User: The target is a DUF4907 domain-containing protein from Flavobacterium, possibly just one domain of it, and the binder is a 74-residue minibinder.

Target sequence: MTTTNINTNSFWNFFQKLFLGSKQLQIVALVLFTTLFIACNKQPNTTLASIKTPTGWGYTISHNDKIIIKQSIIPVIDKNVSFRSEKDALKVGQLVIEKLNNNLSPTITKNDLNLLSIQL

Starting binder: SEELRRRLEELFRRLQEAVERGDDDAFWRIFDELEEFARSNGLPHLDEFGFFFKDSEVDPEIALKILYLFYFGQ

Co-folded model of the target and the binder:
Amino acid sequence: MTTTNINTNSFWNFFQKLFLGSKQLQIVALVLFTTLFIACNKQPNTTLASIKTPTGWGYTISHNDKIIIKQSIIPVIDKNVSFRSEKDALKVGQLVIEKLNNNLSPTITKNDLNLLSIQL
Amino acid sequence: SEELRRRLEELFRRLQEAVERGDDDAFWRIFDELEEFARSNGLPHLDEFGFFFKDSEVDPEIALKILYLFYFGQ
């Protein structure tokens, strides 16, 4: 190894600028730090699926390949009937996921159904 | 009523303690108490919303988070 100590002063000054104040090292640290925050805030394996019911359509929400929510009827109305279409069921299920992702109650209100134009 | 809310909060305290101890059996027993409490008192309950925690092997910590949002979320 005959290339050691050449330009040592310049090399160490350059190395310090690149290594200790390096934007790549700062970016890696930032990515690692934000990854920890994202992991705390995320459900990375949350999926929505429709289901067929005897009176229409419902939905399931799964987390880590396990069903955590199954809604087979339209919530908050006085009838035990399913959604009239697959599209309506999935609109409500998507809103439930959005509420969960924002740390809100996953309950659906009559106003929610109205805003989503759910056929009753 | 204030009494129903106090009893609900006590059930959640017990659920949280079971999660902290890692006592899954206690968690699911208290979960059954919570469901019966809600049903008996005309509160919103998981059957009405369609939750399937018990049969899905859901992690009690995840179940507790969703339950907390269900009853106390905005």
């Amino acid at each position: 190894m005959t290339t050691t100590n050449i330009n040592t002063n310049s090399f160490w000054n350059f190395f310090q600028k690149l290594f200790l104040g390096s934007k790549q090292l700062q970016i890696v640290a930032l990515v690692l730090f934000t990854t920890l925050f994202i992991a705390c805030n995320k459900q990375p394996n949350t999926t929505l699926a429709s289901i067929k019911t005897p009176t229409g359509w419902g939905y399931t929400i799964s987390h880590n390949d396990k069903i955590i929510i199954k809604q087979s009827i339209i919530p908050v109305i006085d009838k035990n009937v399913s959604f009239r279409s697959e599209k309506d069921a999935l609109k409500v299920g998507q809103l439930v996921i959005e509420k969960l992702n924002n740390n809100l109650s996953p309950t659906i209100t009559k106003n929610d159904l109205n805003l989503l134009s759910i056929q009753l | 009523s204030e009494e129903l809310r106090r009893r609900l909060e006590e059930l959640f305290r017990r659920l949280q303690e079971a999660v902290e101890r890692g006592d899954d059996d206690a968690f699911w027993r208290i979960f059954d108490e919570l469901e019966e409490f809600a049903r008996s008192n005309g509160l919103p309950h998981l059957d009405e919303f369609g939750f399937f925690f018990k049969d899905s092997e859901v992690d009690p910590e995840i179940a507790l988070k969703i339950l907390y949002l269900f009853y106390f979320g905005q």

How does this design sit on the target?

Expert: It has no reliably predicted placement, so its contacts cannot be assigned. Every structure and binding outcome here is computed, and none is measured in an assay.

User: Trial 1 makes E57Q in a binder loop and L69Y in its third helix. Do they give better predicted affinity than the start?

Expert: Neither original residue has a known partner. No, predicted affinity is poorer. The placement stays uncertain, and the effect of removing a charge cannot be separated from that of adding an aromatic ring.

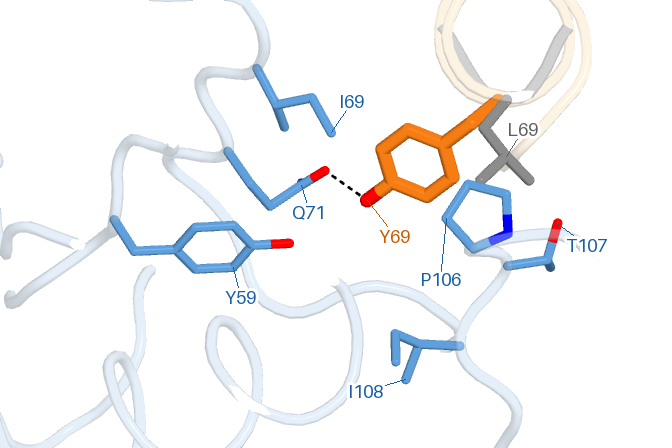
L69Y near target Y59, I69, Q71 and P106 to I108, with the old binder overlaid on the new pose, the old side chain gray, the new one orange and target residues blue. These views use one predicted model apiece and draw its polar contacts as dashes; the description keeps to bonds found in a majority of the models.

User: Trial 2 pairs S56E, in the loop, with L69S. In what direction, if any, would binding move?

Expert: S56 and L69 have no assignable contacts, and predicted binding moves downward. The variant adds an acid and loses a hydrophobic side chain, but offers no dependable pose to show which matters.

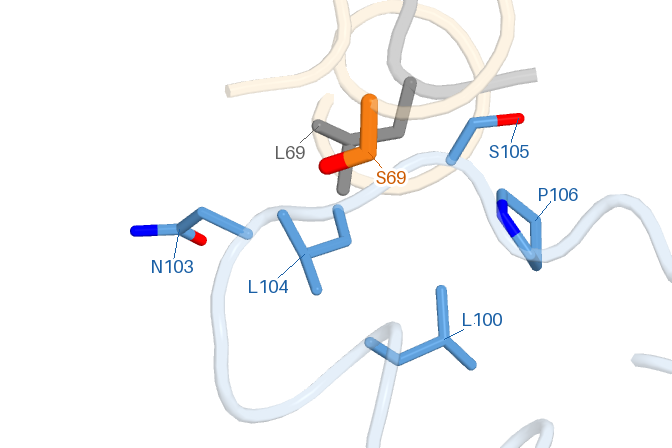
L69S with target L100 and N103 to P106.

User: Trial 3 replaces two loop glycines, with G50S and G73Q. Is that tolerated without loss of affinity?

Expert: What the glycines touch is unresolved. No, affinity is predicted to fall, and the pose remains unclear. Either edit might restrict a backbone shape that glycine allows.

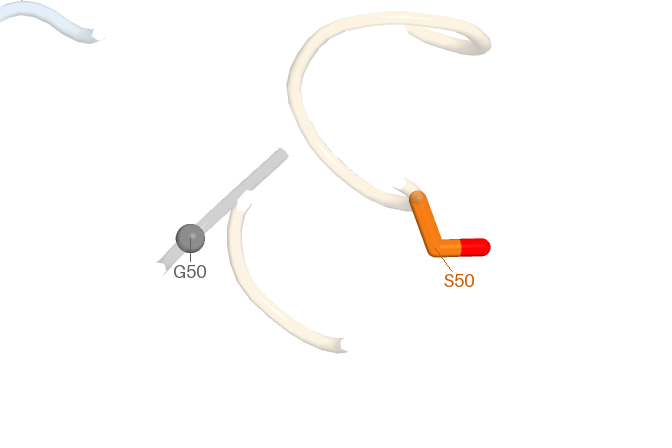
G50S, with the old binder overlaid on the new pose and no target residue close enough to draw.

User: I'm tempted to drop trial 4, F52L with L69A. Would I miss a better binder?

Expert: Loop residue F52, like L69, has no established partner. No, drop it; computed binding declines. Both side chains shrink, but without a trustworthy placement, contacts cannot explain the loss.

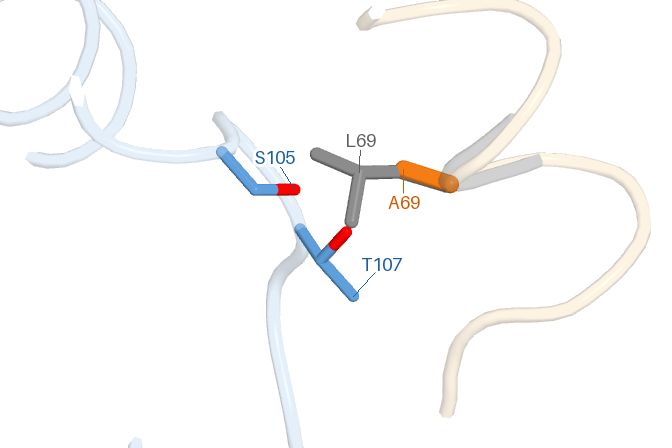
L69A near target S105 and T107, with the old binder overlaid on the new pose.

User: Were the binder to carry the loop edit F51E, in trial 5, how would it fare?

Expert: F51's contacts are undetermined, and the variant is predicted to fare worse than the start. It finds no clear pose either. Possibly a charge is unwelcome at this hydrophobic position.

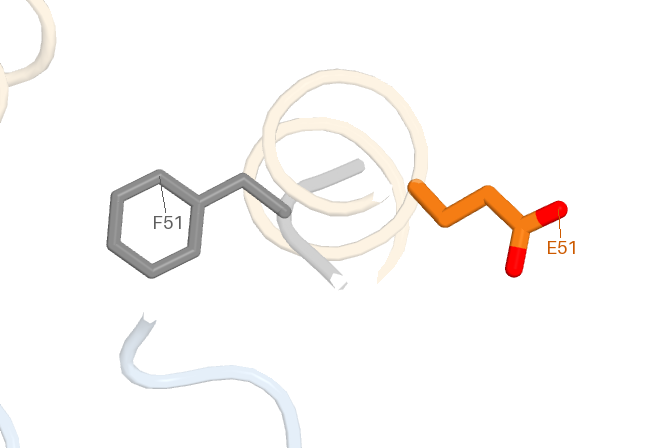
F51E, with the old binder overlaid on the new pose and no target residue within drawing range.

User: Does trial 6, G50V with G73N, give better affinity?

Expert: Again the glycines have no defined partners. No, predicted affinity is about equal. V50 makes no consistent contact and N73 only grazes target L104 and S105, probably too little to help. The start remains the best design so far.

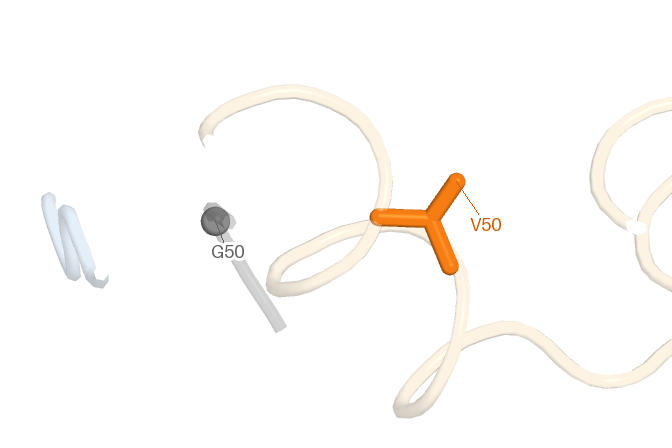
G50V, with the old binder overlaid on the new pose and no target residue near enough to show.

User: Which way, if any, does L69Q alone move binding in trial 7?

Expert: L69's partners are unknown in the start, and modelled binding goes down. Q69 cannot be placed reliably either. This edit isolates the position, suggesting that leucine offers something a polar amide does not.

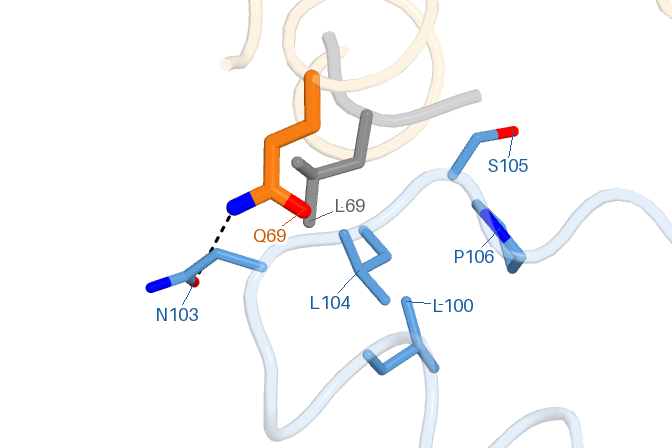
L69Q with target L100 and N103 to P106.

User: Trial 8 is F51I. Is it tolerated?

Expert: F51 has no contact that can be trusted. Yes, and predicted affinity even improves greatly. The binder now takes a defined pose, with I51 against target I69, a strand residue. A compact, branched hydrophobic side chain may fit there better than a ring or an acid, and isoleucine also favors an extended backbone. F51I is carried forward.

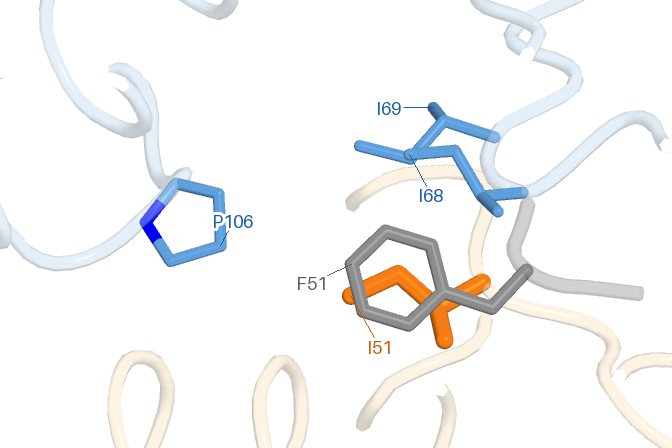
F51I with target I68, I69 and P106.

User: Trial 9 adds L11I in the binder's first helix and E35L in its second. Would skipping it mean missing a better binder?

Expert: Neither L11 nor E35 touches the target consistently. Yes, keep it; it is predicted to bind better. The new residues make no lasting contact either, so any benefit is presumably indirect, perhaps through the binder's fold, and neither edit can be credited alone. Both join F51I in the best design so far.

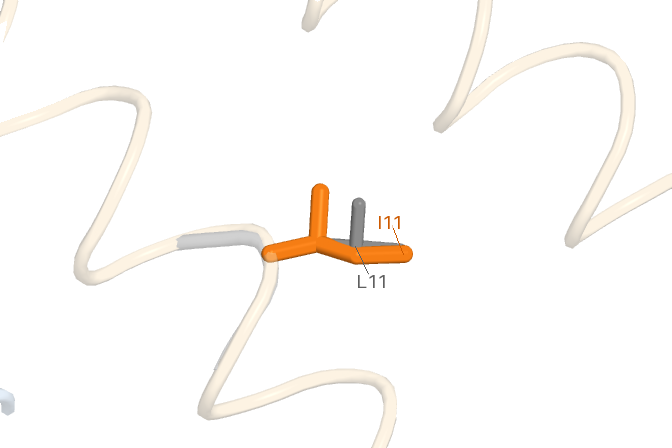
L11I, with the old binder overlaid on the new pose and no target residue close enough to draw.

User: How would the binder fare with E57F and L69T, in trial 10?

Expert: E57 has a backbone hydrogen bond to target K66, while L69 rests on target N103 and L104 and has a backbone hydrogen bond to S105. The variant is predicted to fare far worse, and its pose becomes unreliable. Threonine is shorter than leucine and less suited to a helix, so it may undo that packing, though E57F could contribute.

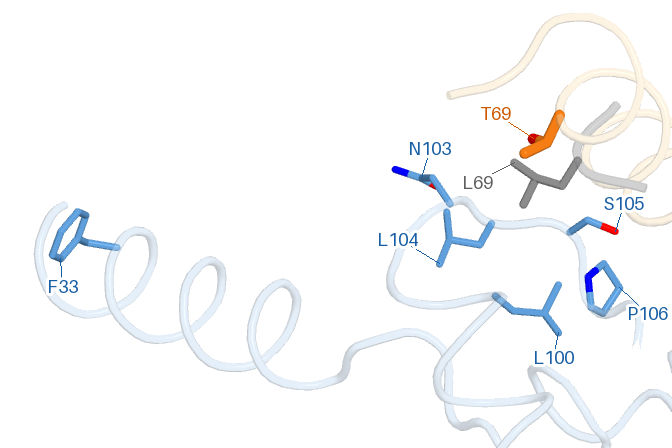
L69T with target F33, L100 and N103 to P106.

User: Trial 11 restores phenylalanine with I51F. Does that improve on the best design so far?

Expert: I51 lies against target I69. No, predicted affinity is far poorer. F51 reaches target I69 and P106, while binder F52 gains packing on target K70 and binder I66 on target L100. Extra contacts need not mean a better fit: the bulky ring may strain the loop's seating against the strand.

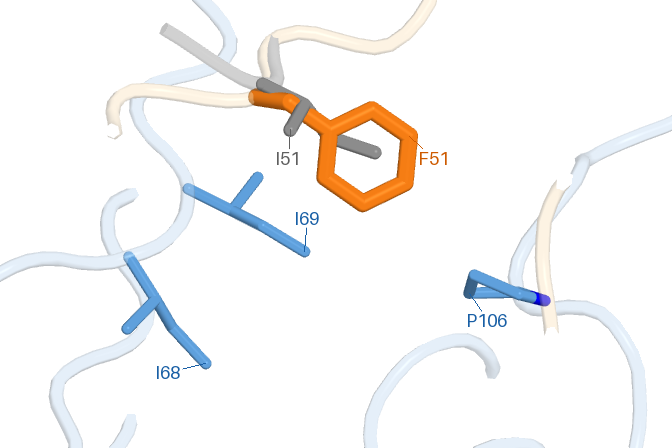
I51F with target I68, I69 and P106.

User: In what direction would Q16E, in the first helix, move binding in trial 12?

Expert: Q16 has no persistent target contact. Computed binding moves sharply downward. E16 has none either, so contacts do not explain this; an effect of the added negative charge is only a guess.

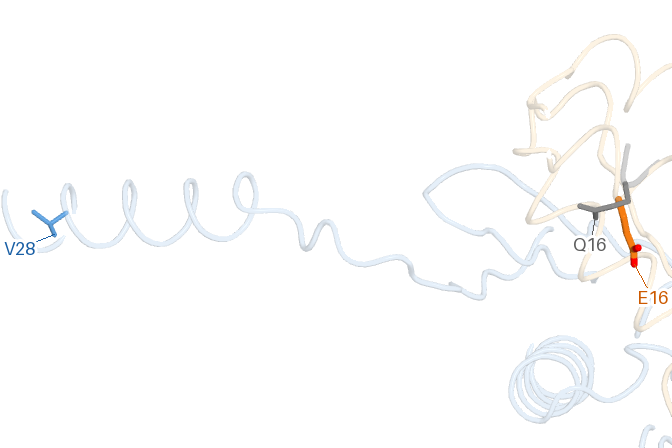
Q16E with target V28.

User: Trial 13 puts I66M and F72R into the third helix. Are they tolerated?

Expert: Binder I66 leans on target I68, while F72 has no regular partner there. No, much predicted affinity is lost, along with a dependable pose. Flexible methionine may fit I68 less snugly, or arginine may disturb the binder's own packing; the trial cannot distinguish them.

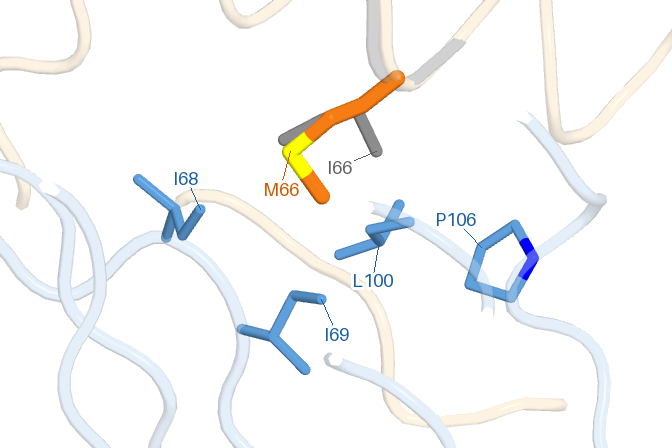
I66M with target I68, I69, L100 and P106.

User: Suppose I leave out trial 14, F52E. Am I missing a better binder?

Expert: F52 only brushes target K70. No, it is expected to bind about the same. E52 makes no stable contact, even with that lysine, while binder E48 gains packing on target V76. The ring seems dispensable here, but the edit is not carried forward.

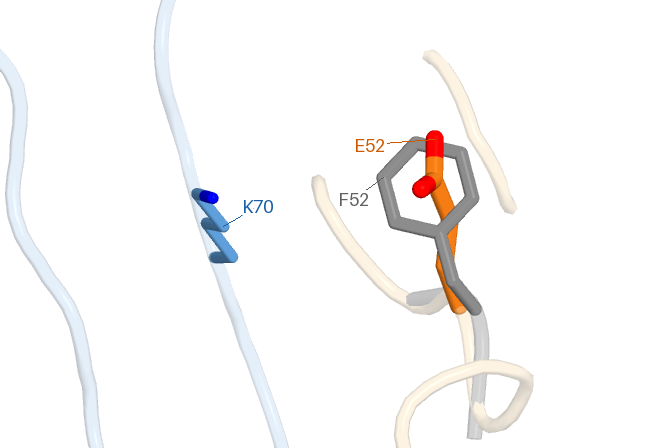
F52E with target K70.

User: How would R13S with I62N, in trial 15, compare with the best design so far?

Expert: R13, in the first helix, has no sustained contact; I62, in the third, sits against target H63. The prediction is far worse. The binder shifts and N62 meets target I68 instead. Binder F49 loses target T107 and I108, and G50 loses its backbone bond with target K70. Hydrophobic I62 may help hold the binder in register, although R13S could share the blame.

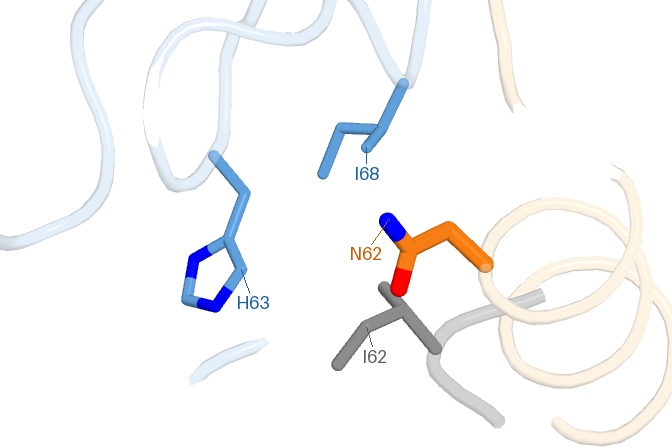
I62N with target H63 and I68.

User: Does the loop edit E48D, in trial 16, give better affinity?

Expert: E48 has a backbone hydrogen bond to target Q71 and also bonds to the backbone of target V76. No, modelled affinity is poorer. D48 merely skims target Q71 and P75. Aspartate keeps the charge but is one carbon shorter, so reach probably matters.

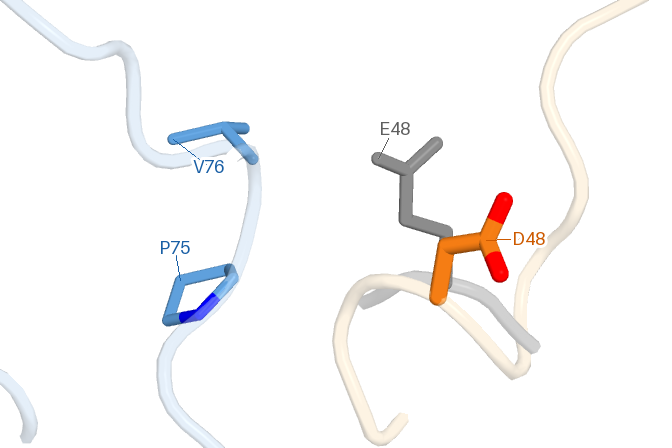
E48D with target P75 and V76.

User: Trial 17 combines R13H with E61L, in the third helix. Which way does binding go?

Expert: Neither R13 nor E61 engages the target steadily. Predicted binding drops steeply. H13 and L61 do not engage it either, and although binder F52 gains packing on target K70, the contacts leave the loss unexplained.

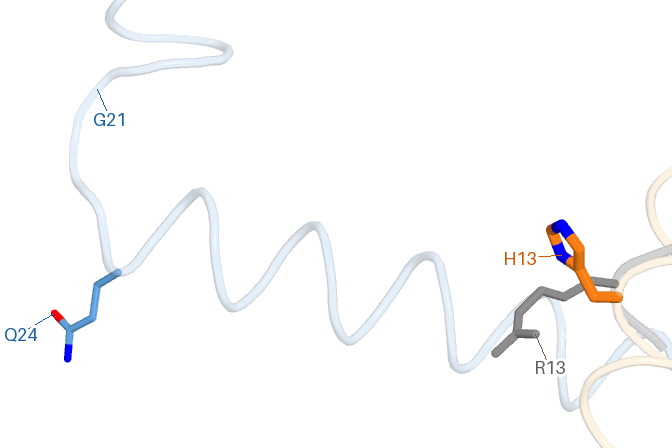
R13H with target G21 and Q24.

User: Is G50L, in trial 18, tolerated without loss of affinity?

Expert: G50 bonds backbone to backbone with target K70 and has a backbone hydrogen bond to Q71. No, the predicted loss is large, and the binder has no reliable placement. A side chain probably crowds this close approach to the strand. The pair containing G50V makes little difference, but it is compared with the start, which has no settled pose to lose.

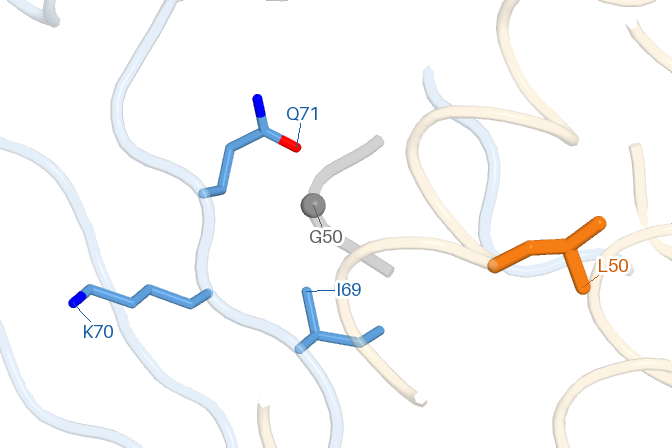
G50L near target I69, K70 and Q71, with the variant overlaid on the earlier design's pose.

User: Which design is best overall?

Expert: The one from trial 9, carrying L11I, E35L and F51I. It is predicted to bind far better than the start, with a confidently modelled interface.

Final binder: SEELRRRLEEIFRRLQEAVERGDDDAFWRIFDELLEFARSNGLPHLDEFGIFFKDSEVDPEIALKILYLFYFGQ

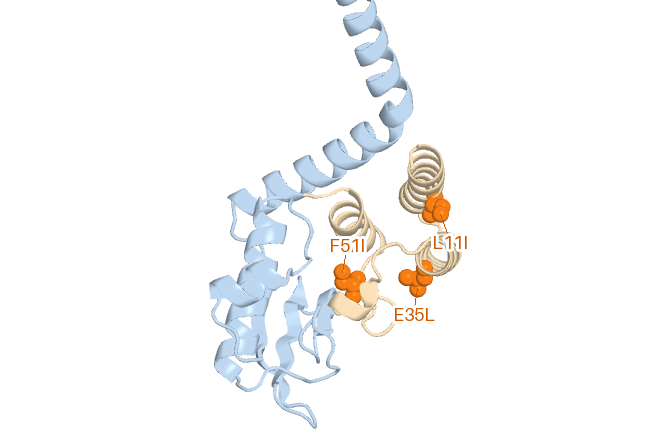
The whole final complex, with the target pale blue, the binder pale orange and side chains that differ from the start as orange spheres.

User: What does this target want from a binder?

Expert: The predictions favor a binder loop running along the target strand from K66 to Q71. They prefer isoleucine at binder position 51 against target I69, glycine at 50 for close backbone bonding, and glutamate at 48 to reach the backbone of target V76. Between these, aromatic F49 covers target P75, V76, T107 and I108, though no edit tests it. Further along, binder S56 bonds to and packs against target I67, E57 bonds to K66, and V58 meets I68.

They also favor a hydrophobic face on the third helix: binder I62 on target H63, I66 on I68, L69 on N103 and L104, and F70 on P106 and T107. Binder Q74 then pairs its backbone with that of target S105. Every variant replacing L69 is predicted to bind worse, while the evidence for I62 and I66 comes only from paired edits. Away from the interface, I11 and L35 are favored together.

The predictions argue against phenylalanine or glutamate at binder position 51, bulk at 50, a shorter acid at 48 and polar replacements on the helix face. Position 52 looks more forgiving, but a lack of contact does not make an edit safe: Q16E and the R13H and E61L pair both bring large predicted losses.